An asparagine on a helix of the target, with leucines on one side and acidic residues on the other, sat where the light chain of the starting antibody Fv made several hydrogen bonds. The target was an HTH araC/xylS-type domain-containing protein from Bacillales, possibly just one domain of it. All structures and binding effects described here were computed, not measured.

Target sequence: MDLLVKLNEALDYIEDNLTSEIDYKEIAGVACCSEYHFKRMFSFLAGVPLSEYIRRRRAISGLTPR

Starting Fv: VH: EVQLVESGGGLVQPGGSLRLSCAASGFTFRVSTMHWVRQATGKGLEWVSGIFGGGYPLYPDSVKGRFTISRENAKNSLYLQMNSLRAGDTAVYYCARGDLLRPGRTSGMDVWGQGTTVTVSS VL: DIQMTQSPSTLSASVGDRVTITCRASQSISSYLAWYQQKPGKAPKLLIYKASNLQSGVPSRFSGSGSGTEFTLTISSLQPDDFATYYCKQGYTAPTFGQGTKVEIK

Backbone model:
């Protein structure tokens, strides 16, 4: 329900910004929680840190920030 | 090559228990969301359970309290423990790679096993 | 739970026909809708993800559209290989599938 919706919205933000500098506060804002709580929730759910997820997404997509 | 192979299906009496397994290969299992989806003969697909890479489980009300999904990331394995089985649980059970937290936010359940059959009958 | 309702339940069409299947959600699911094809005795196969994206290896005659509560799967020119049952599934919340649409080739 809300957890899945929040996660989907945050993942959409990440996908839309893979080539940019990603602002973790903005991701947390999309999920309606603090940066600290979002990063902890994400690590708990995903099993990897948020930064690692972003790195993997960029590698798989062939997209890197300049 | 990406593969999912289910096992552990069989015949069981009502009230009984059964544990399904799914062996995964060819992808980074630990970051993938995994699901169990079932289909009774001649019926549609029904989502039964899902589990995030970190082990957080999800269930519909129809199986909550009776079914337990789990994973062993070191073994690339997904499990479904089914307790208090009923005739209505009779179905082919599919293991599927999910669309949350798999690399790429836009993926559906893009890899499916061939299923394992569970029959709950007196 | 979000209910997904497909229409029609069954359709018959000839090779070469344009086929459209619709899926309606009981509440907005944004664009978190996928389409699957299933042939008898086989596991489902992903066709379309996030409403309109064609999965790798799927023929370009398949397309998806829609957002919010109404979605369509279109086969632009039906081929013999397209005889199957088609399911939509929402992934906005805990996944739920539509009831299926059986496509029969005349």
């Amino acid at each position: 329900m809300d957890l899945l919706v929040k996660l989907n919205e945050a993942l959409d933000y990440i996908e839309d910004n893979l080539t940019s500098e990603i602002d973790y506060k903005e991701i947390a804002g999309v999920a309606c929680c603090s940066e600290y709580h979002f990063k902890r929730m994400f690590s708990f759910l995903a099993g990897v840190p948020l930064s690692e997820y972003i790195r993997r997404r960029r590698a798989i997509s062939g997209l890197t920030p300049r | 090559e990406v593969q999912l192979v289910e096992s552990g299906g069989g015949l069981v009496q009502p009230g009984g228990s059964l544990r399904l397994s799914c062996a995964a290969s060819g992808f980074t299992f630990r970051v993938s969301t995994m699901h169990w989806v079932r289909q009774a003969t001649g019926k549609g697909l029904e989502w039964v359970s899902g589990i995030f890479g970190g082990g957080y489980p999800l269930y519909p009300d129809s199986v909550k309290g009776r079914f337990t999904i789990s994973r062993e990331n070191a073994k690339n394995s997904l499990y479904l423990q089914m307790n208090s089985l009923r005739a209505g649980d009779t179905a082919v059970y599919y293991c599927a790679r999910g669309d949350l937290l798999r690399p790429g936010r836009t993926s559906g359940m893009d890899v499916w096993g061939q299923g394992t059959t569970v029959t709950v009958s007196s | 739970d979000i209910q997904m309702t497909q229409s029609p339940s069954t359709l018959s069409a000839s090779v070469g026909d344009r086929v459209t299947i619709t899926c309606r959600a009981s509440q907005s699911i944004s664009s978190y809708l996928a389409w699957y094809q299933q042939k008898p005795g086989k596991a489902p196969k992903l066709l379309i993800y996030k409403a309109s994206n064609l999965q790798s290896g799927v023929p370009s005659r398949f397309s998806g559209s829609g957002s919010g509560t109404e979605f369509t799967l279109t086969i632009s020119s039906l081929q013999p290989d397209d005889f199957a049952t088609y399911y939509c599934k929402q992934g906005y919340t805990a996944p739920t599938f539509g009831q299926g649409t059986k496509v029969e080739i005349k």

Numbering runs sequentially along each chain and follows no antibody scheme. Binder residues are marked heavy or light, and all others belong to the target.

At the start, heavy F52, Y56 and L58 of CDR-H2 covered a hydrophobic patch formed by target L3, L4, L7, F44 and L45. Light Y32, G91 and Y92 hydrogen-bonded to the asparagine, N8, while heavy R105 and light K50 formed salt bridges with target D12. Each trial was built on the best design so far, the incumbent, and compared with it.

Once heavy F52→A and Y56→E were introduced in trial 1, the Fv was predicted to be a far weaker binder. The phenylalanine had rested against target L4, L7 and L45, and the tyrosine against L3, F44 and L45. The variant could not be placed reliably. Losing both rings and bringing a charge to a nonpolar patch probably removed an anchor.

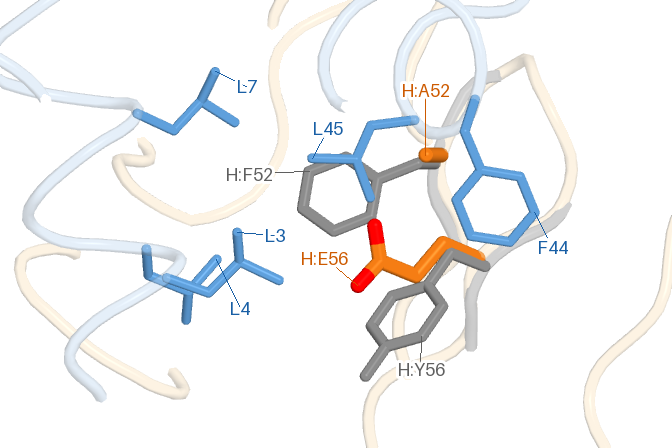
Heavy F52→A and Y56→E laid onto the earlier pose beside target L3, L4, L7, F44 and L45, with old side chains gray, new ones orange and target residues blue. The close-ups each come from a single predicted structure, whose polar contacts are dashed; the text goes by what most predictions agree on, which may be fewer bonds.

Against the incumbent, heavy R30→G and T106→L in trial 2 were predicted to make a better binder, and both were kept. The arginine had sat close to the like charge of target R56, whereas glycine only grazed A46. The threonine had lacked a steady partner, but leucine settled against target L7 and N8. Heavy R105 also gained a salt bridge with target E15. Reduced repulsion, added burial or both could have helped.

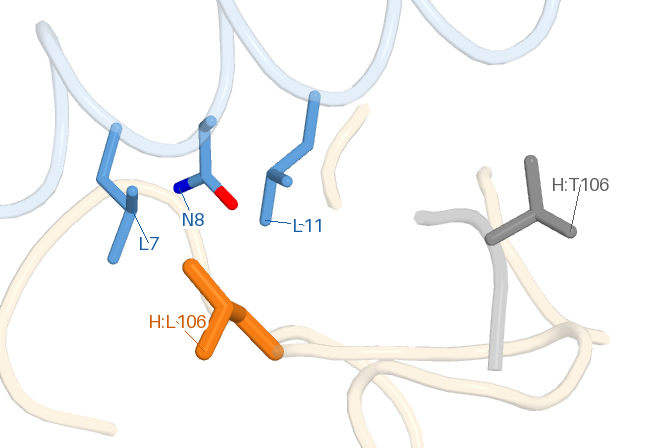
Heavy T106→L with target L7, N8 and L11, the old binder laid onto the new pose.

In trial 3, heavy R102→G was expected to raise affinity, and it joined the incumbent. Neither residue touched the target consistently, so contacts did not explain the gain. Glycine may have let CDR-H3 bend more favorably.

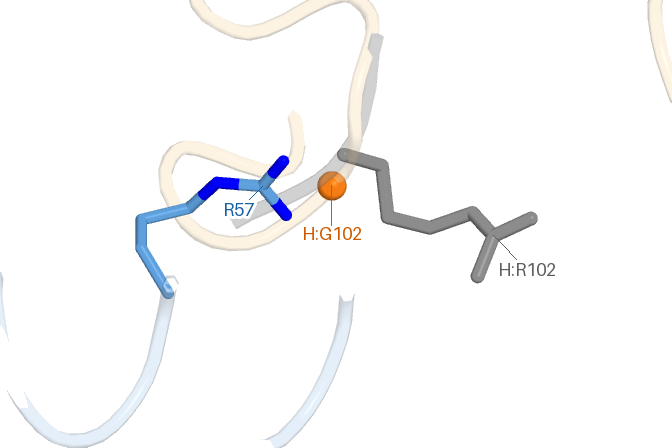
Heavy R102→G with target R57.

The model said that heavy G102→R with light Y32→R, trial 4, greatly weakened the interface. The restored heavy-chain arginine again found no steady partner. The light-chain arginine still engaged target N8 and replaced tyrosine's packing and hydrogen bond at D12 with a salt bridge, while heavy R105 came away from target L11. Undoing the previous gain probably contributed, and the new charge pair did not rescue the design.

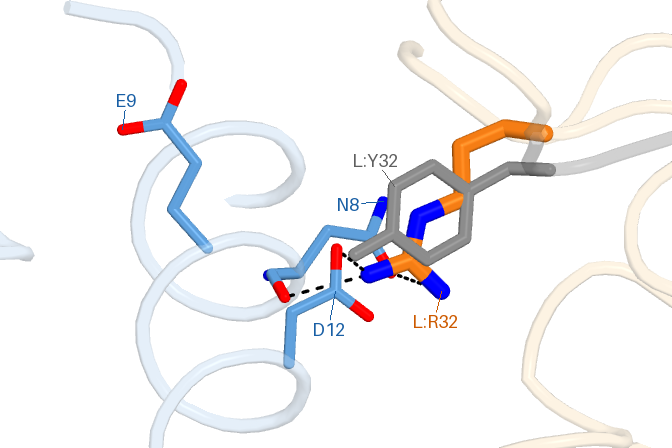
Light Y32→R with target N8, E9 and D12.

Taken on its own, light Y92→L in trial 5 appeared to disfavor predicted binding. Leucine still lay against target V5, but the backbone hydrogen bond to N8 was gone. Heavy Y56 also lost target L3, and heavy L106 lost target L7. The tyrosine may have helped seat both chains along the helix.

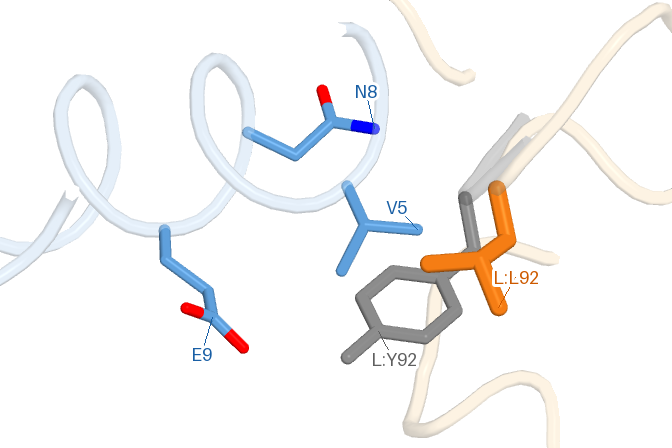
Light Y92→L with target V5, N8 and E9.

If the binder underwent heavy G102→L and R105→I, as in trial 6, its complex was predicted to form less readily. Heavy position 102 still made no steady contact. Heavy R105 had lain across target L11 and E15 and paired with the glutamate, despite the nearby positive charge of R57. Isoleucine merely brushed L7 and N8, and heavy L106 lost target L7. A short nonpolar side chain seemed ill suited to this acidic edge.

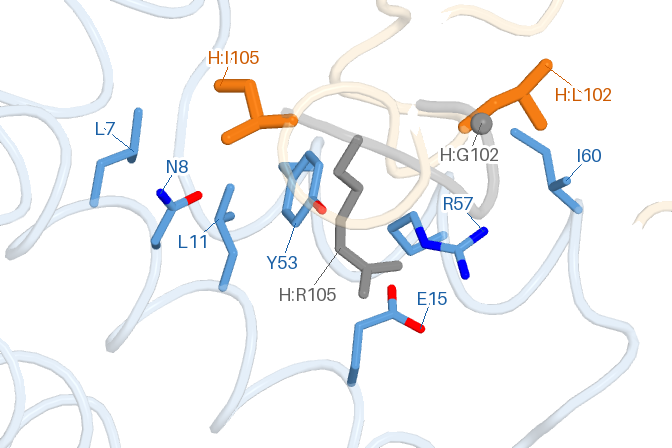
Heavy G102→L and R105→I with target L7, N8, L11, E15, Y53, R57 and I60.

With heavy G54→I and Y56→L introduced in trial 7, the Fv became a much weaker binder in the model. The glycine had made a backbone-to-backbone hydrogen bond with target L45, and the tyrosine had covered L3, F44 and L45. No dependable pose emerged. Bulk at such a close approach, loss of the ring, or both may have unseated CDR-H2.

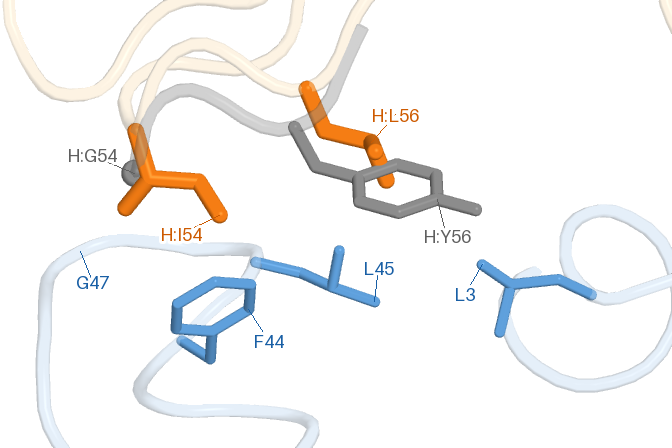
Heavy G54→I and Y56→L with target L3, F44, L45 and G47.

Relative to the incumbent, heavy F52→D and light Y92→H in trial 8 were predicted to leave a far poorer binder. The original rings had met the target's leucine cluster and V5, respectively, and the variant's placement was too uncertain to assign contacts. Burying a carboxylate among leucines would be costly, although the histidine may have shared the blame.

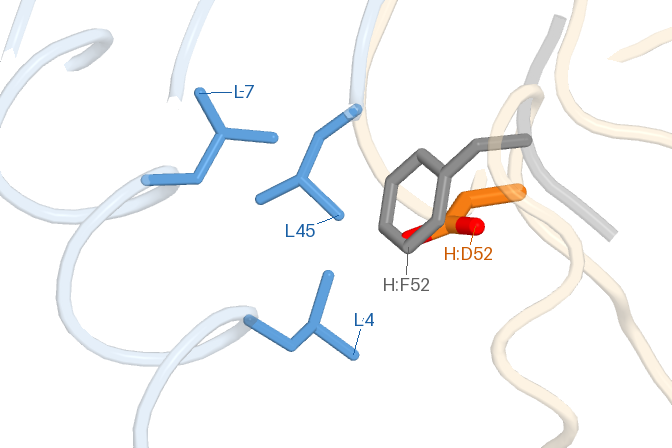
Heavy F52→D with target L4, L7 and L45.

In trial 9, heavy F52→T and light Y92→V were expected to lower affinity sharply. Threonine exchanged the ring's hydrophobic contacts for a hydrogen bond to the backbone of target L45, and valine only skimmed L4, V5 and N8. The Fv shifted. Heavy L101 reached target L11, but heavy Y56 and L58 left target L3 and L4, and heavy L100 lost its backbone bond to target Y53. These small side chains apparently could not hold the original seating.

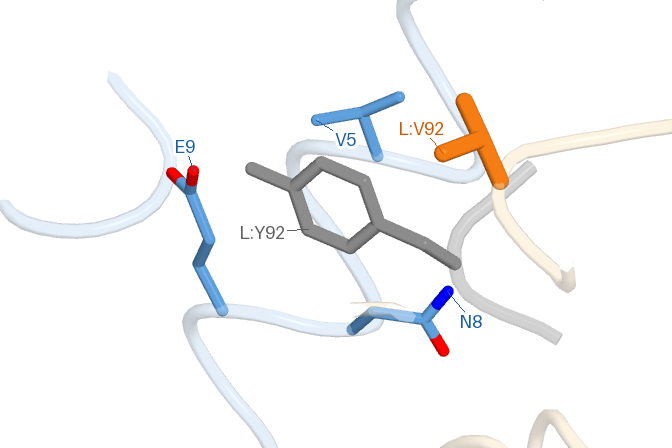
Light Y92→V with target V5, N8 and E9.

According to the model, heavy R105→P and L106→Y in trial 10 weakened the interface. Proline gave up target L11 and the E15 salt bridge for a faint touch on N8. Tyrosine found no stable contact where leucine had fitted against L7, N8 and L11. Heavy Y56 and L101 also lost target L3 and R56, respectively. Proline's constrained backbone or the larger ring may have distorted the loop.

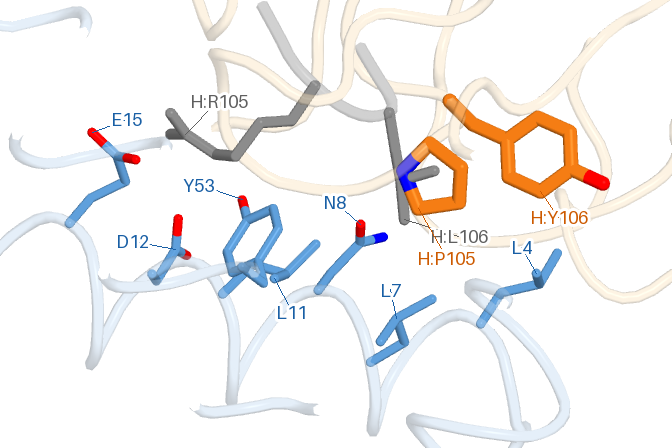
Heavy R105→P and L106→Y with target L4, L7, N8, L11, D12, E15 and Y53.

Taken as a pair, heavy L101→F and L106→R in trial 11 appeared to disfavor modelled binding. Heavy L101 had leaned on target Y53, R56 and I60, with a backbone bond to R57. Phenylalanine instead lodged among L11, F42, L45, A46 and Y53. Arginine surrendered leucine's place on the helix and scarcely reached L11 and D12. Heavy Y56 lost target L3, and heavy R105 lost its bridge to target E15. Any benefit from the ring seemed outweighed.

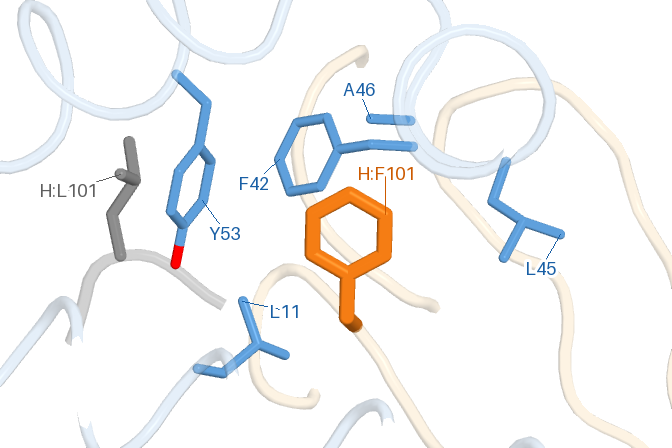
Heavy L101→F with target L11, F42, L45, A46 and Y53, the old binder laid onto the new pose.

When the binder underwent light G91→T in trial 12, the complex was predicted to form less readily. The backbone hydrogen bond to target N8 survived, but the side chain added no contact and heavy R105 lost target L11. The cost may have been indirect, through crowding of CDR-H3.

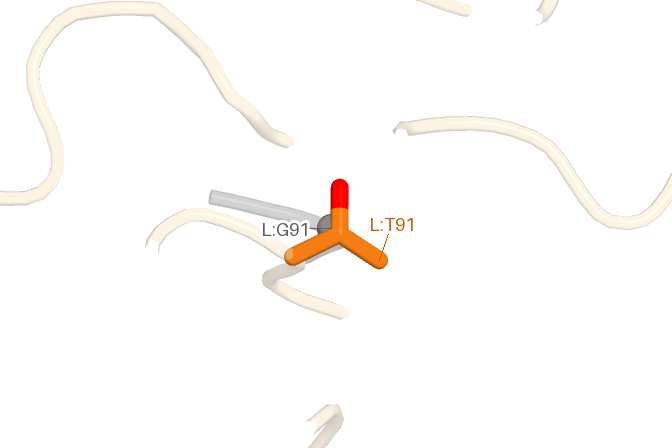
Light G91→T, with no target residue close enough to draw.

Once heavy G98→T and light Y32→N were introduced in trial 13, the Fv was predicted to bind more tightly and became the incumbent. Heavy position 98 had no steady target contact before or after. Asparagine replaced tyrosine's broader contacts with target N8 and D12 by a hydrogen bond to N8. Light Y92 gained packing against target N8 and E9, while heavy G53 lost its backbone bond to target L45. The smaller residue perhaps made room for light Y92, though neither substitution was tested alone.

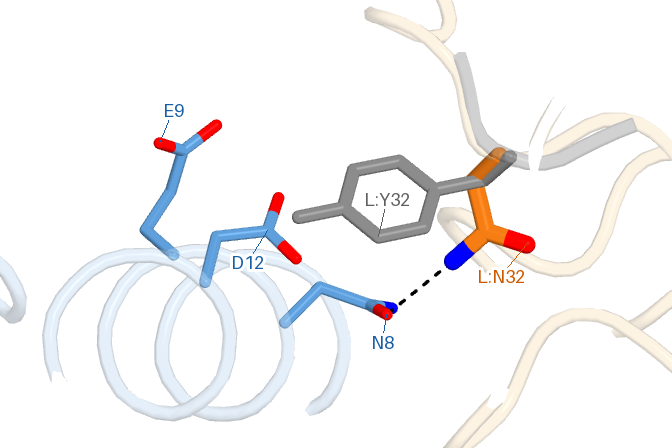
Light Y32→N with target N8, E9 and D12.

Against this incumbent, heavy G54→V and light Y92→F in trial 14 were predicted to give a much poorer binder. Valine touched target F44 but forfeited glycine's backbone bond to L45. Phenylalanine retained V5 and the backbone bond to N8, but lost the packing against N8 and E9 and, lacking a hydroxyl, the hydrogen bond to E9. Either set of losses could have mattered.

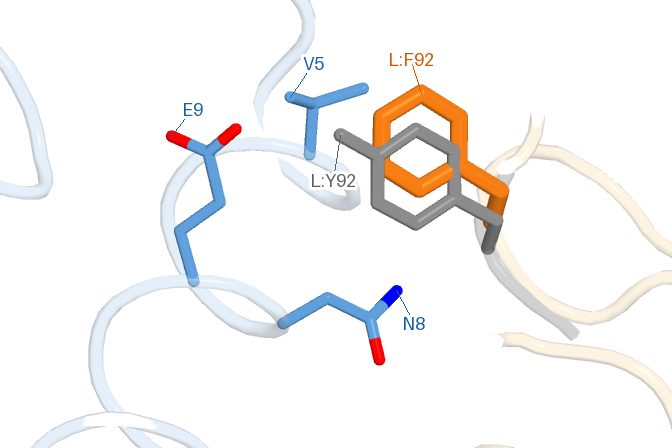
Light Y92→F with target V5, N8 and E9.

In trial 15, heavy F52→L and light Q55→E were expected to raise affinity, and both were carried forward. Leucine kept target L4 and L45 while releasing L7, and neither residue at light position 55 held a target contact. Heavy L100 gained packing against target L11, as did heavy L101 against target I60. Credit could not be divided, but heavy position 52 evidently tolerated a sizeable hydrophobic side chain without a ring.

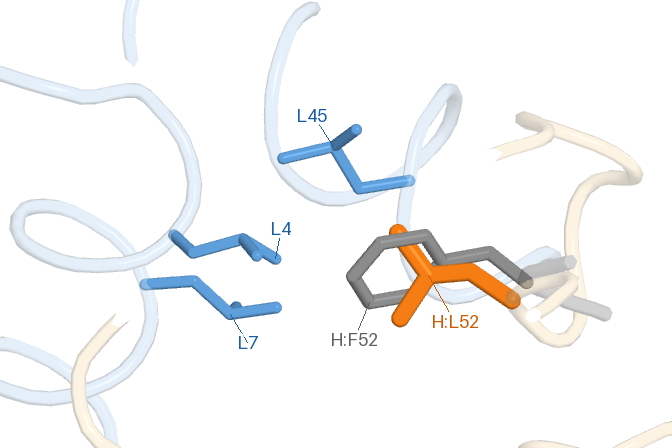
Heavy F52→L with target L4, L7 and L45.

The model indicated that heavy R105→G and L106→R in trial 16 severely weakened the interface. Glycine lost the salt bridges to target D12 and E15 and only grazed L11 and Y53. The new arginine made no lasting contact where leucine had covered L7, N8 and L11. Moving the charge along by one position apparently served neither the acidic edge nor the nonpolar surface.

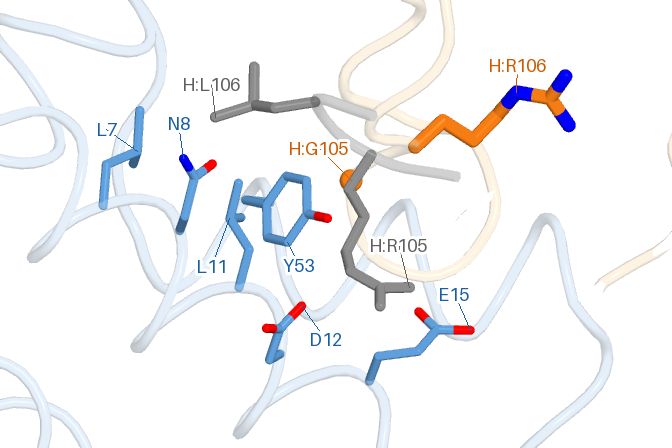
Heavy R105→G and L106→R with target L7, N8, L11, D12, E15 and Y53.

The best design came from trial 15 and was predicted to bind far better than the start, with a confidently modelled interface. It carried heavy R30→G, F52→L, G98→T, R102→G and T106→L, plus light Y32→N and Q55→E.

Final Fv: VH: EVQLVESGGGLVQPGGSLRLSCAASGFTFGVSTMHWVRQATGKGLEWVSGILGGGYPLYPDSVKGRFTISRENAKNSLYLQMNSLRAGDTAVYYCARTDLLGPGRLSGMDVWGQGTTVTVSS VL: DIQMTQSPSTLSASVGDRVTITCRASQSISSNLAWYQQKPGKAPKLLIYKASNLESGVPSRFSGSGSGTEFTLTISSLQPDDFATYYCKQGYTAPTFGQGTKVEIK

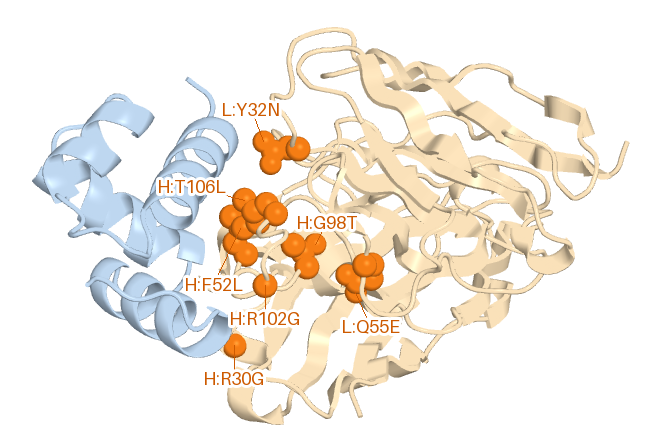
The whole final complex, with the target pale blue, the binder pale orange and side chains that differ from the start as orange spheres.

The predictions favored hydrophobic cover for the target's leucine-rich face, with polar partners along its edge. In CDR-H2 that meant leucine or phenylalanine at heavy 52, with heavy Y56 and L58, over target L3, L4, F44 and L45, and glycine at heavy 54 for the close backbone approach. In CDR-H3, heavy L100, L101 and L106 carried the packing, heavy R105 reached target D12 and E15, and glycine was preferred at heavy 102. Light G91 and Y92 held target N8, the tyrosine also bonding to E9, while light K50 paired with target D12.

Designs were predicted to fare worse with small or charged residues at heavy 52, branched side chains at heavy 54 or light 91, or any tested replacement of heavy Y56, R105, L106 or light Y92. Most of those warnings came from paired substitutions, and only the preferences at heavy 102, light 91 and light 92 were tested in isolation.